The target was a response regulator from Gammaproteobacteria.

Target sequence: MPVHPTRQQLLLVDDEEDANEELAELLEGEGFCCFTAPSVKEALKQLTLHPDIALVITDLRMPEESGISLIKRLREHT

Starting nanobody, numbered sequentially along the chain: QVQLVESGGGLVQAGGSLRLSCAASGFTVSKRAMYWYRQAPGKEREWVAAIYRVGGSTEYADSVKGRFTISRDNAKNTVYLQMNSLKPEDTAVYYCYVNYRGSYWGQGTQVTVSA

All structures and binding outcomes here were predicted by computation, and none was measured.

## Round 1: Position 59

E59Y weakened the modelled interaction. In the binder's CDR2, Glu59 had rested against target Pro5 and Thr6, hydrogen bonding to Thr6 and the backbone of Arg7. The variant could not be placed reliably, perhaps because a bulky ring cannot reproduce a carboxylate's bonds to this loop.

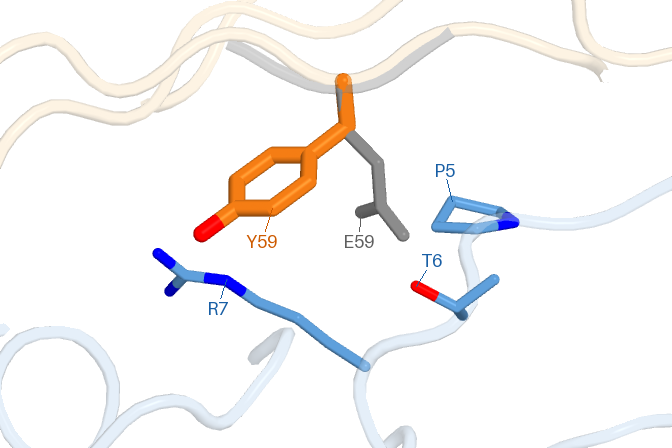
E59Y laid onto the earlier pose near target Pro5, Thr6 and Arg7, with the old side chain gray, the new one orange and target residues blue. Dashes in these pictures mark polar contacts in a single prediction; a bond that most other predictions lack is treated as absent in the text.

## Round 2: Positions 57, 59 and 103

S57Q/E59Y/S103K underperformed in silico. Binder Ser57 had hydrogen bonded to target Arg7, and Ser103 to target Gln46. No dependable pose emerged. Since E59Y had been unfavorable alone, the serine substitutions could not be judged.

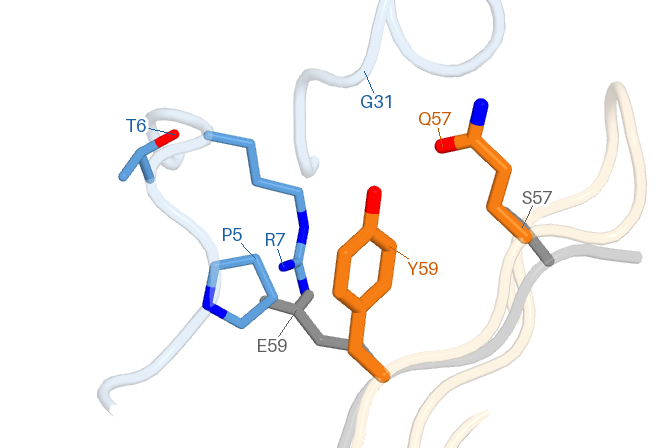
E59Y and S57Q near target Pro5, Thr6, Arg7 and Gly31.

## Round 3: Positions 52 and 99

With Y52H/N99F, the modelled interaction got weaker. Binder Tyr52 had lain against target Arg7, Glu28 and Cys33, while Asn99 touched target Phe35 and hydrogen bonded to Thr36 and Gln46. Phenylalanine's side chain cannot form those bonds, but the pose was uncertain and either substitution could have been responsible.

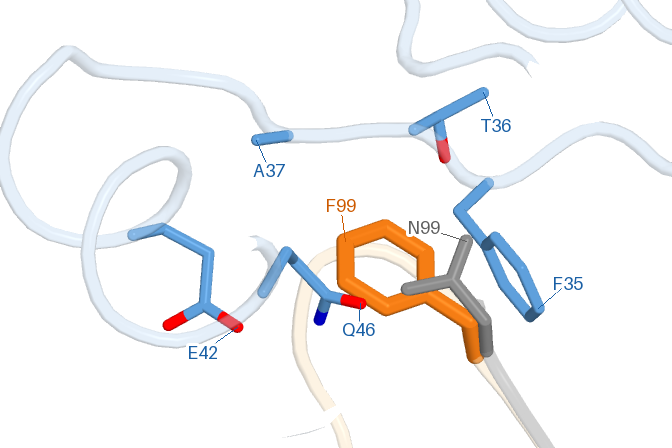
N99F laid onto the earlier pose near target Phe35, Thr36 and Gln46.

## Round 4: Position 99

N99M also underperformed in silico, leaving the binder's placement unresolved. Methionine could in principle pack against target Phe35, but it lacks the amide that bonded to Thr36 and Gln46. This CDR3 position therefore seemed to need polar bonding as well as packing.

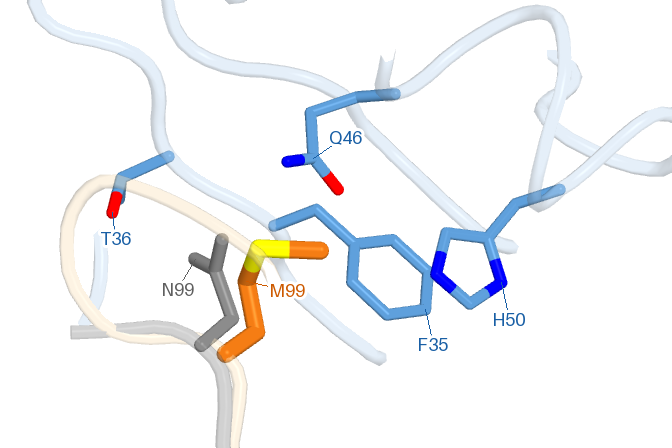
N99M near target Phe35, Thr36, Gln46 and His50.

## Round 5: Positions 33 and 103

A33V/S103Y gave a weaker modelled interaction. Binder Ala33 had only grazed target Glu28, and Ser103 had bonded to target Gln46. Both replacements added bulk, so crowding was possible, but no reliable pose showed it.

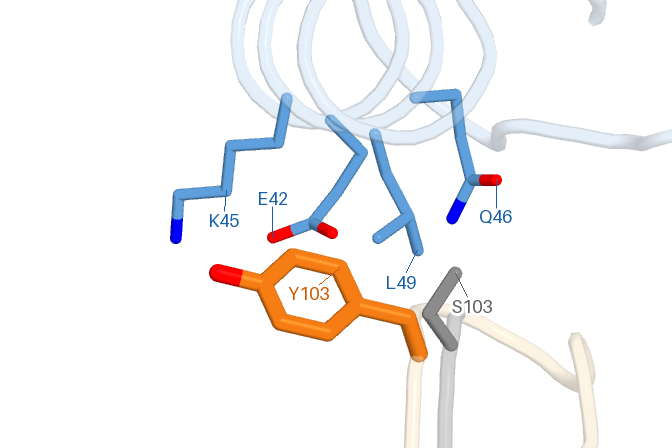
S103Y near target Glu42, Lys45, Gln46 and Leu49.

## Round 6: Position 97

The modelled interaction weakened with Y97N. Binder Tyr97 had packed against target Leu49 and His50 and hydrogen bonded to the histidine. The variant had no trustworthy pose. Asparagine probably offered too little reach and nonpolar surface to replace the tyrosine.

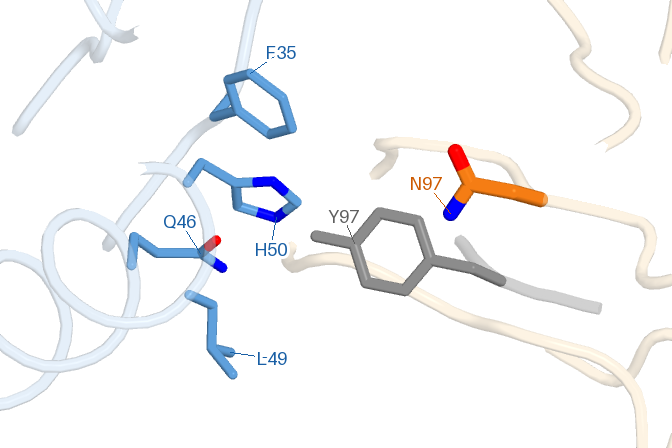
Y97N near target Phe35, Gln46, Leu49 and His50.

## Round 7: Positions 97, 99 and 102

Y97R/N99L/G102S underperformed in silico. It replaced both the binder's ring against target Leu49 and His50 and its amide bonded to Thr36 and Gln46, along with a glycine that scarcely met the target. The pose was unresolved, and the cost could not be divided among them.

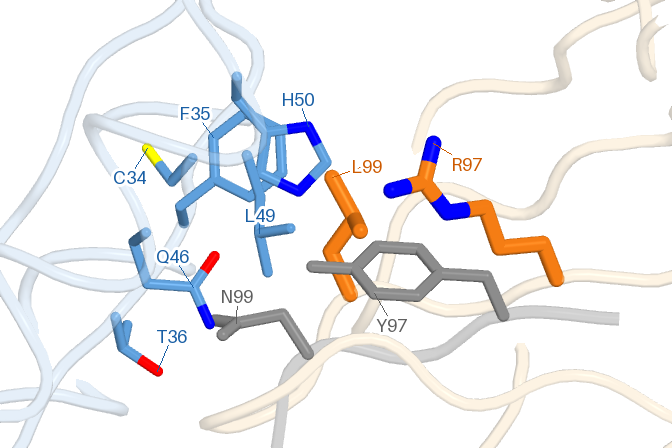
N99L and Y97R near target Phe35, Thr36, Gln46, Leu49 and His50.

## Round 8: Positions 54 and 101

V54L/R101K outperformed the starting sequence in silico and became the parent sequence. Binder Val54 had touched target Gly29 and made a backbone hydrogen bond to Glu28, whereas Leu54 leaned on target Glu25. Binder Lys101 kept arginine's packing and salt bridge with target Glu17. The contacts did not clearly explain the gain, and neither substitution was tested alone.

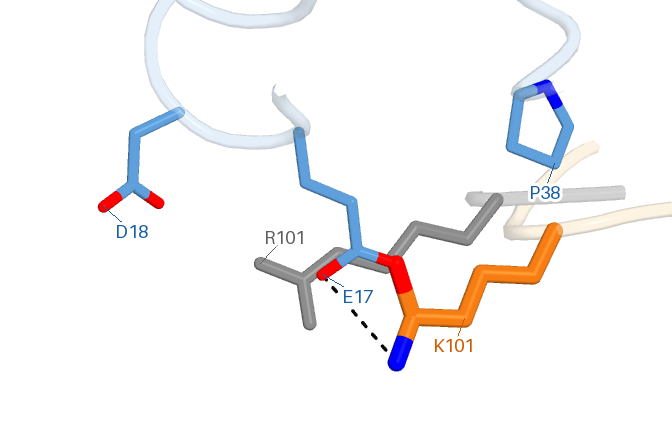
R101K near target Glu17, Asp18 and Pro38.

## Round 9: Position 32

R32Q strengthened the modelled interaction and was carried forward. In the binder's CDR1, Arg32 had packed against target Glu21 and formed a salt bridge with it, while Gln32 made a hydrogen bond instead. A neutral polar partner apparently sufficed, though the contacts did not reveal why it did better.

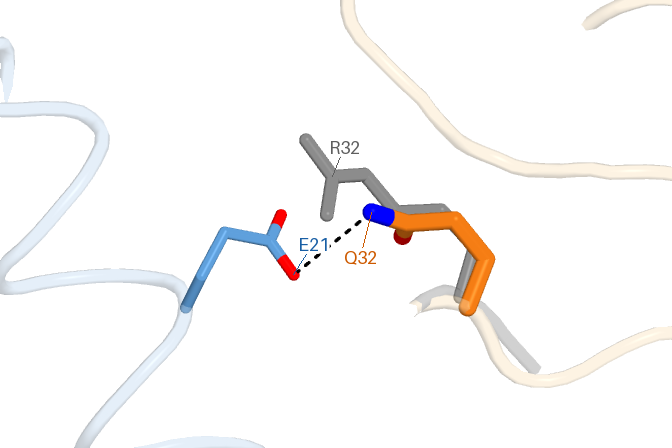
R32Q beside target Glu21.

## Round 10: Positions 59, 97 and 102

E59Y/Y97F/G102H fell far short of the parent sequence in silico. It removed the binder carboxylate bonded to target Thr6 and Arg7, deleted the hydroxyl available to target His50, and enlarged a glycine near Glu42 and Gln46. With no credible pose and E59Y again present, the other substitutions remained hard to judge.

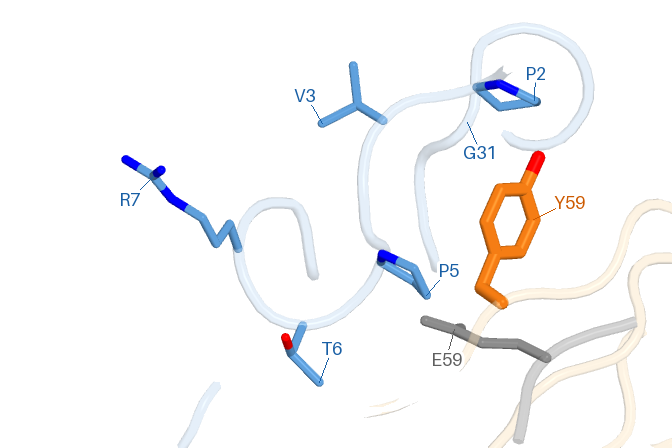
E59Y near target Val3, Pro5, Thr6 and Arg7.

## Round 11: Position 59

E59L made the modelled interaction much weaker, and the binder could not be positioned with confidence. Leucine is close to glutamate in size but cannot accept hydrogen bonds from the target loop at Thr6 and Arg7. Together with the tyrosine result, this suggested that the carboxylate itself mattered.

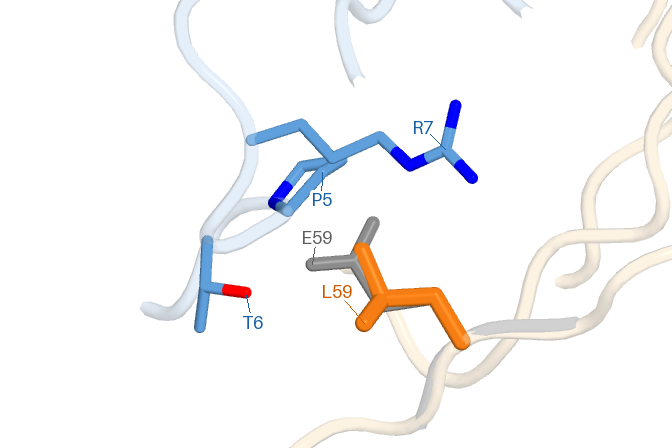
E59L laid onto the earlier pose near target Pro5, Thr6 and Arg7.

## Round 12: Position 54

With L54G, the modelled interaction got stronger, giving a new parent sequence. Binder Leu54 had packed against target Glu25, which glycine only brushed, but neighboring Arg53 gained contact with target Ala24. Leucine's packing was evidently dispensable, and a more flexible CDR2 may have settled better against this helix.

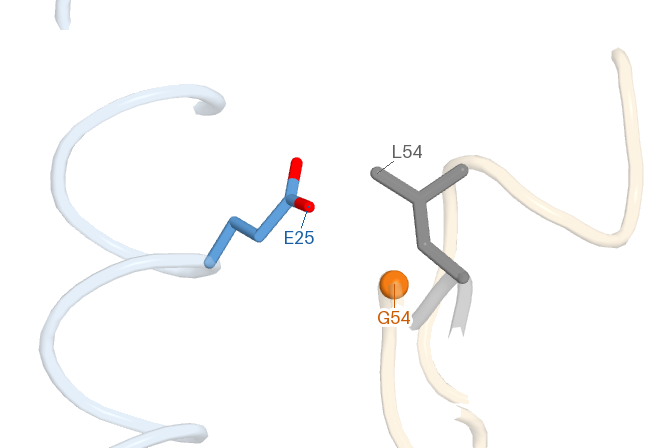
L54G beside target Glu25.

## Round 13: Positions 100, 101 and 103

Y100D/K101R/S103D outperformed the parent sequence in silico and replaced it. Binder Tyr100 had hardly reached target Glu21, and Asp100 had no persistent contact. Lys101 had by then only packed against target Glu17, whereas Arg101 formed a salt bridge with it, touched Pro38 and made a backbone hydrogen bond to Lys45. Asp103 traded serine's bond to target Gln46 for packing and hydrogen bonding with His50.

The pose also shifted. Binder Lys31 met target Glu21, Tyr37 bonded to the backbone of target Val3, and Tyr52 bonded to target Arg7. Meanwhile, binder Gln32 lost its bond to Glu21, and Tyr35 left target Cys33 and Phe35. No single substitution could be credited for so broad a rearrangement.

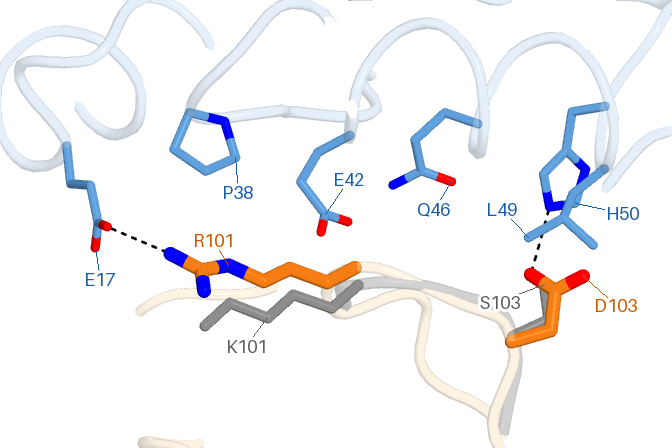
K101R and S103D, with the old binder laid onto the new pose, near target Glu17, Pro38, Gln46 and His50.

## Round 14: Positions 32 and 52

Q32M/Y52E underperformed by a wide margin in silico. Neither residue at binder position 32 held a steady contact. Tyr52 had bonded to target Arg7 and packed against both Arg7 and Glu28. Glu52 formed a salt bridge with Arg7 but brought negative charge close to Glu28, and binder Gly55 lost its backbone bond to target Glu25. Repulsion plausibly outweighed the new ion pair, although Q32M may have contributed.

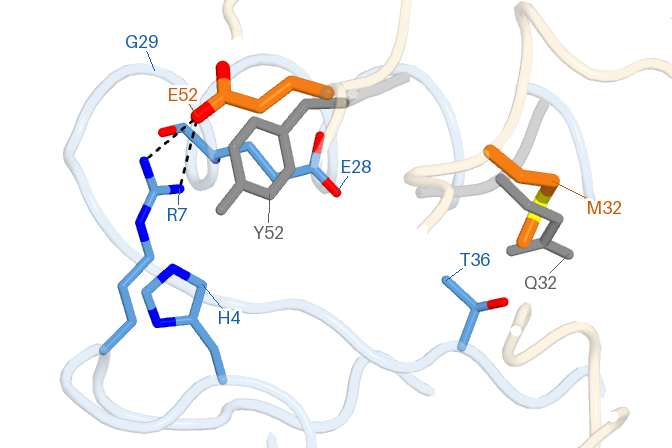
Y52E and Q32M, with target His4, Arg7, Glu28, Gly29 and Thr36.

## Round 15: Position 102

G102L sharply weakened the modelled interaction. Binder Gly102 had lightly touched target Lys45, Gln46 and Leu49, while leucine made no lasting contact. Elsewhere the binder gained contacts with target Val3, Pro5 and Cys33, but lost the hydrogen bonds from its Tyr37, Tyr52 and Gly55. Glycine probably allowed a CDR3 shape or close approach that larger residues disturbed.

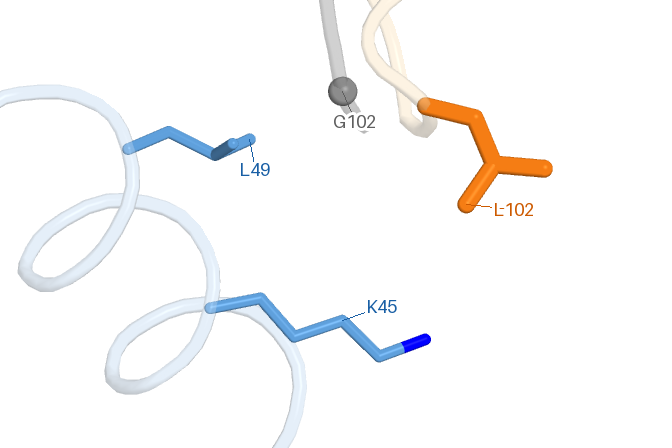
G102L near target Lys45 and Leu49.

## Round 16: Positions 53 and 103

R53H/D103L left the modelled interaction far weaker. Binder His53 retained packing against target Ala24, Glu25 and Glu28, but a hydrogen bond replaced arginine's salt bridge to Glu28, and the bond to the Cys34 backbone vanished. Leu103 packed against target Leu49 and His50 without aspartate's hydrogen bond, and binder Arg101 lost its salt bridge to target Glu17. These polar losses likely mattered, though the two substitutions were not separated.

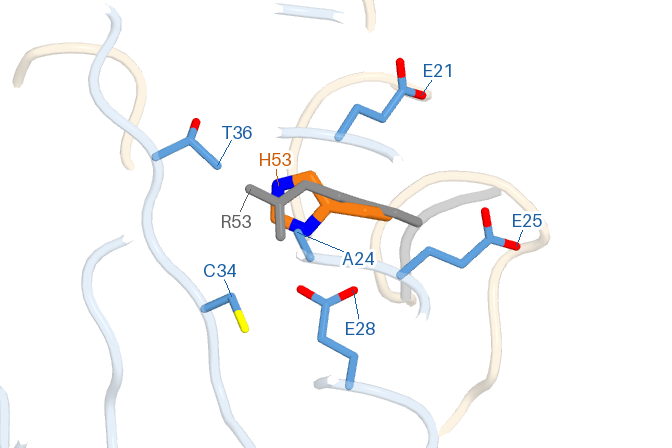
R53H near target Ala24, Glu25, Glu28 and Cys34.

## The final design and the target's preferences

The best design came from round 13. It carried R32Q/V54G/Y100D/S103D, had a confidently predicted interface, and far outperformed the starting sequence in silico.

Final sequence: QVQLVESGGGLVQAGGSLRLSCAASGFTVSKQAMYWYRQAPGKEREWVAAIYRGGGSTEYADSVKGRFTISRDNAKNTVYLQMNSLKPEDTAVYYCYVNDRGDYWGQGTQVTVSA

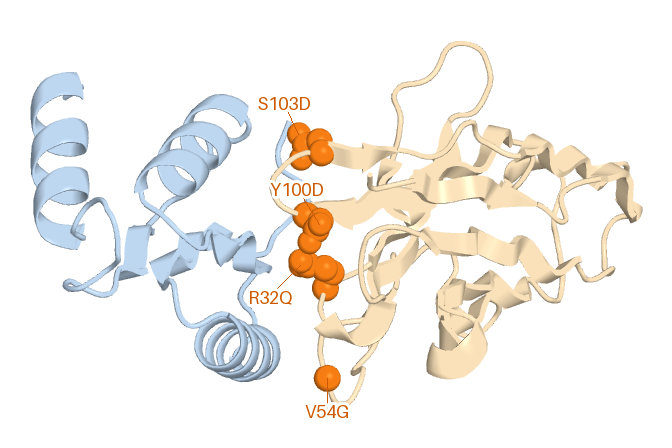
The whole final complex, with the target pale blue, the binder pale orange and side chains that differ from the start as orange spheres.

The predictions favored charged and polar partners at specific sites. In CDR2, these were a long cation at binder position 53 for target Glu28, a neutral hydrogen-bonding ring at 52 between target Arg7 and Glu28, and a carboxylate at 59, which finally engaged target His4 and Arg7. Binder framework residues Tyr37 and Trp47 covered the target's Val3 to Pro5 stretch.

In CDR3, the predictions favored tyrosine at 97, finally against target Val3, and an amide at 99 that packed on target Phe35 and bonded to Gln46 and His50. A cation at 101 faced target Glu17, and Asp103 bonded to target His50. Glycine was preferred at 54 and 102. Support for the choices at 52, 53, 101 and 103 came only from combined substitutions and their contacts.

The predictions argued against hydrophobic replacements at binder positions 59 and 99, a short side chain at 97 and bulk at 102. More tentatively, they disfavored negative charge beside target Glu28.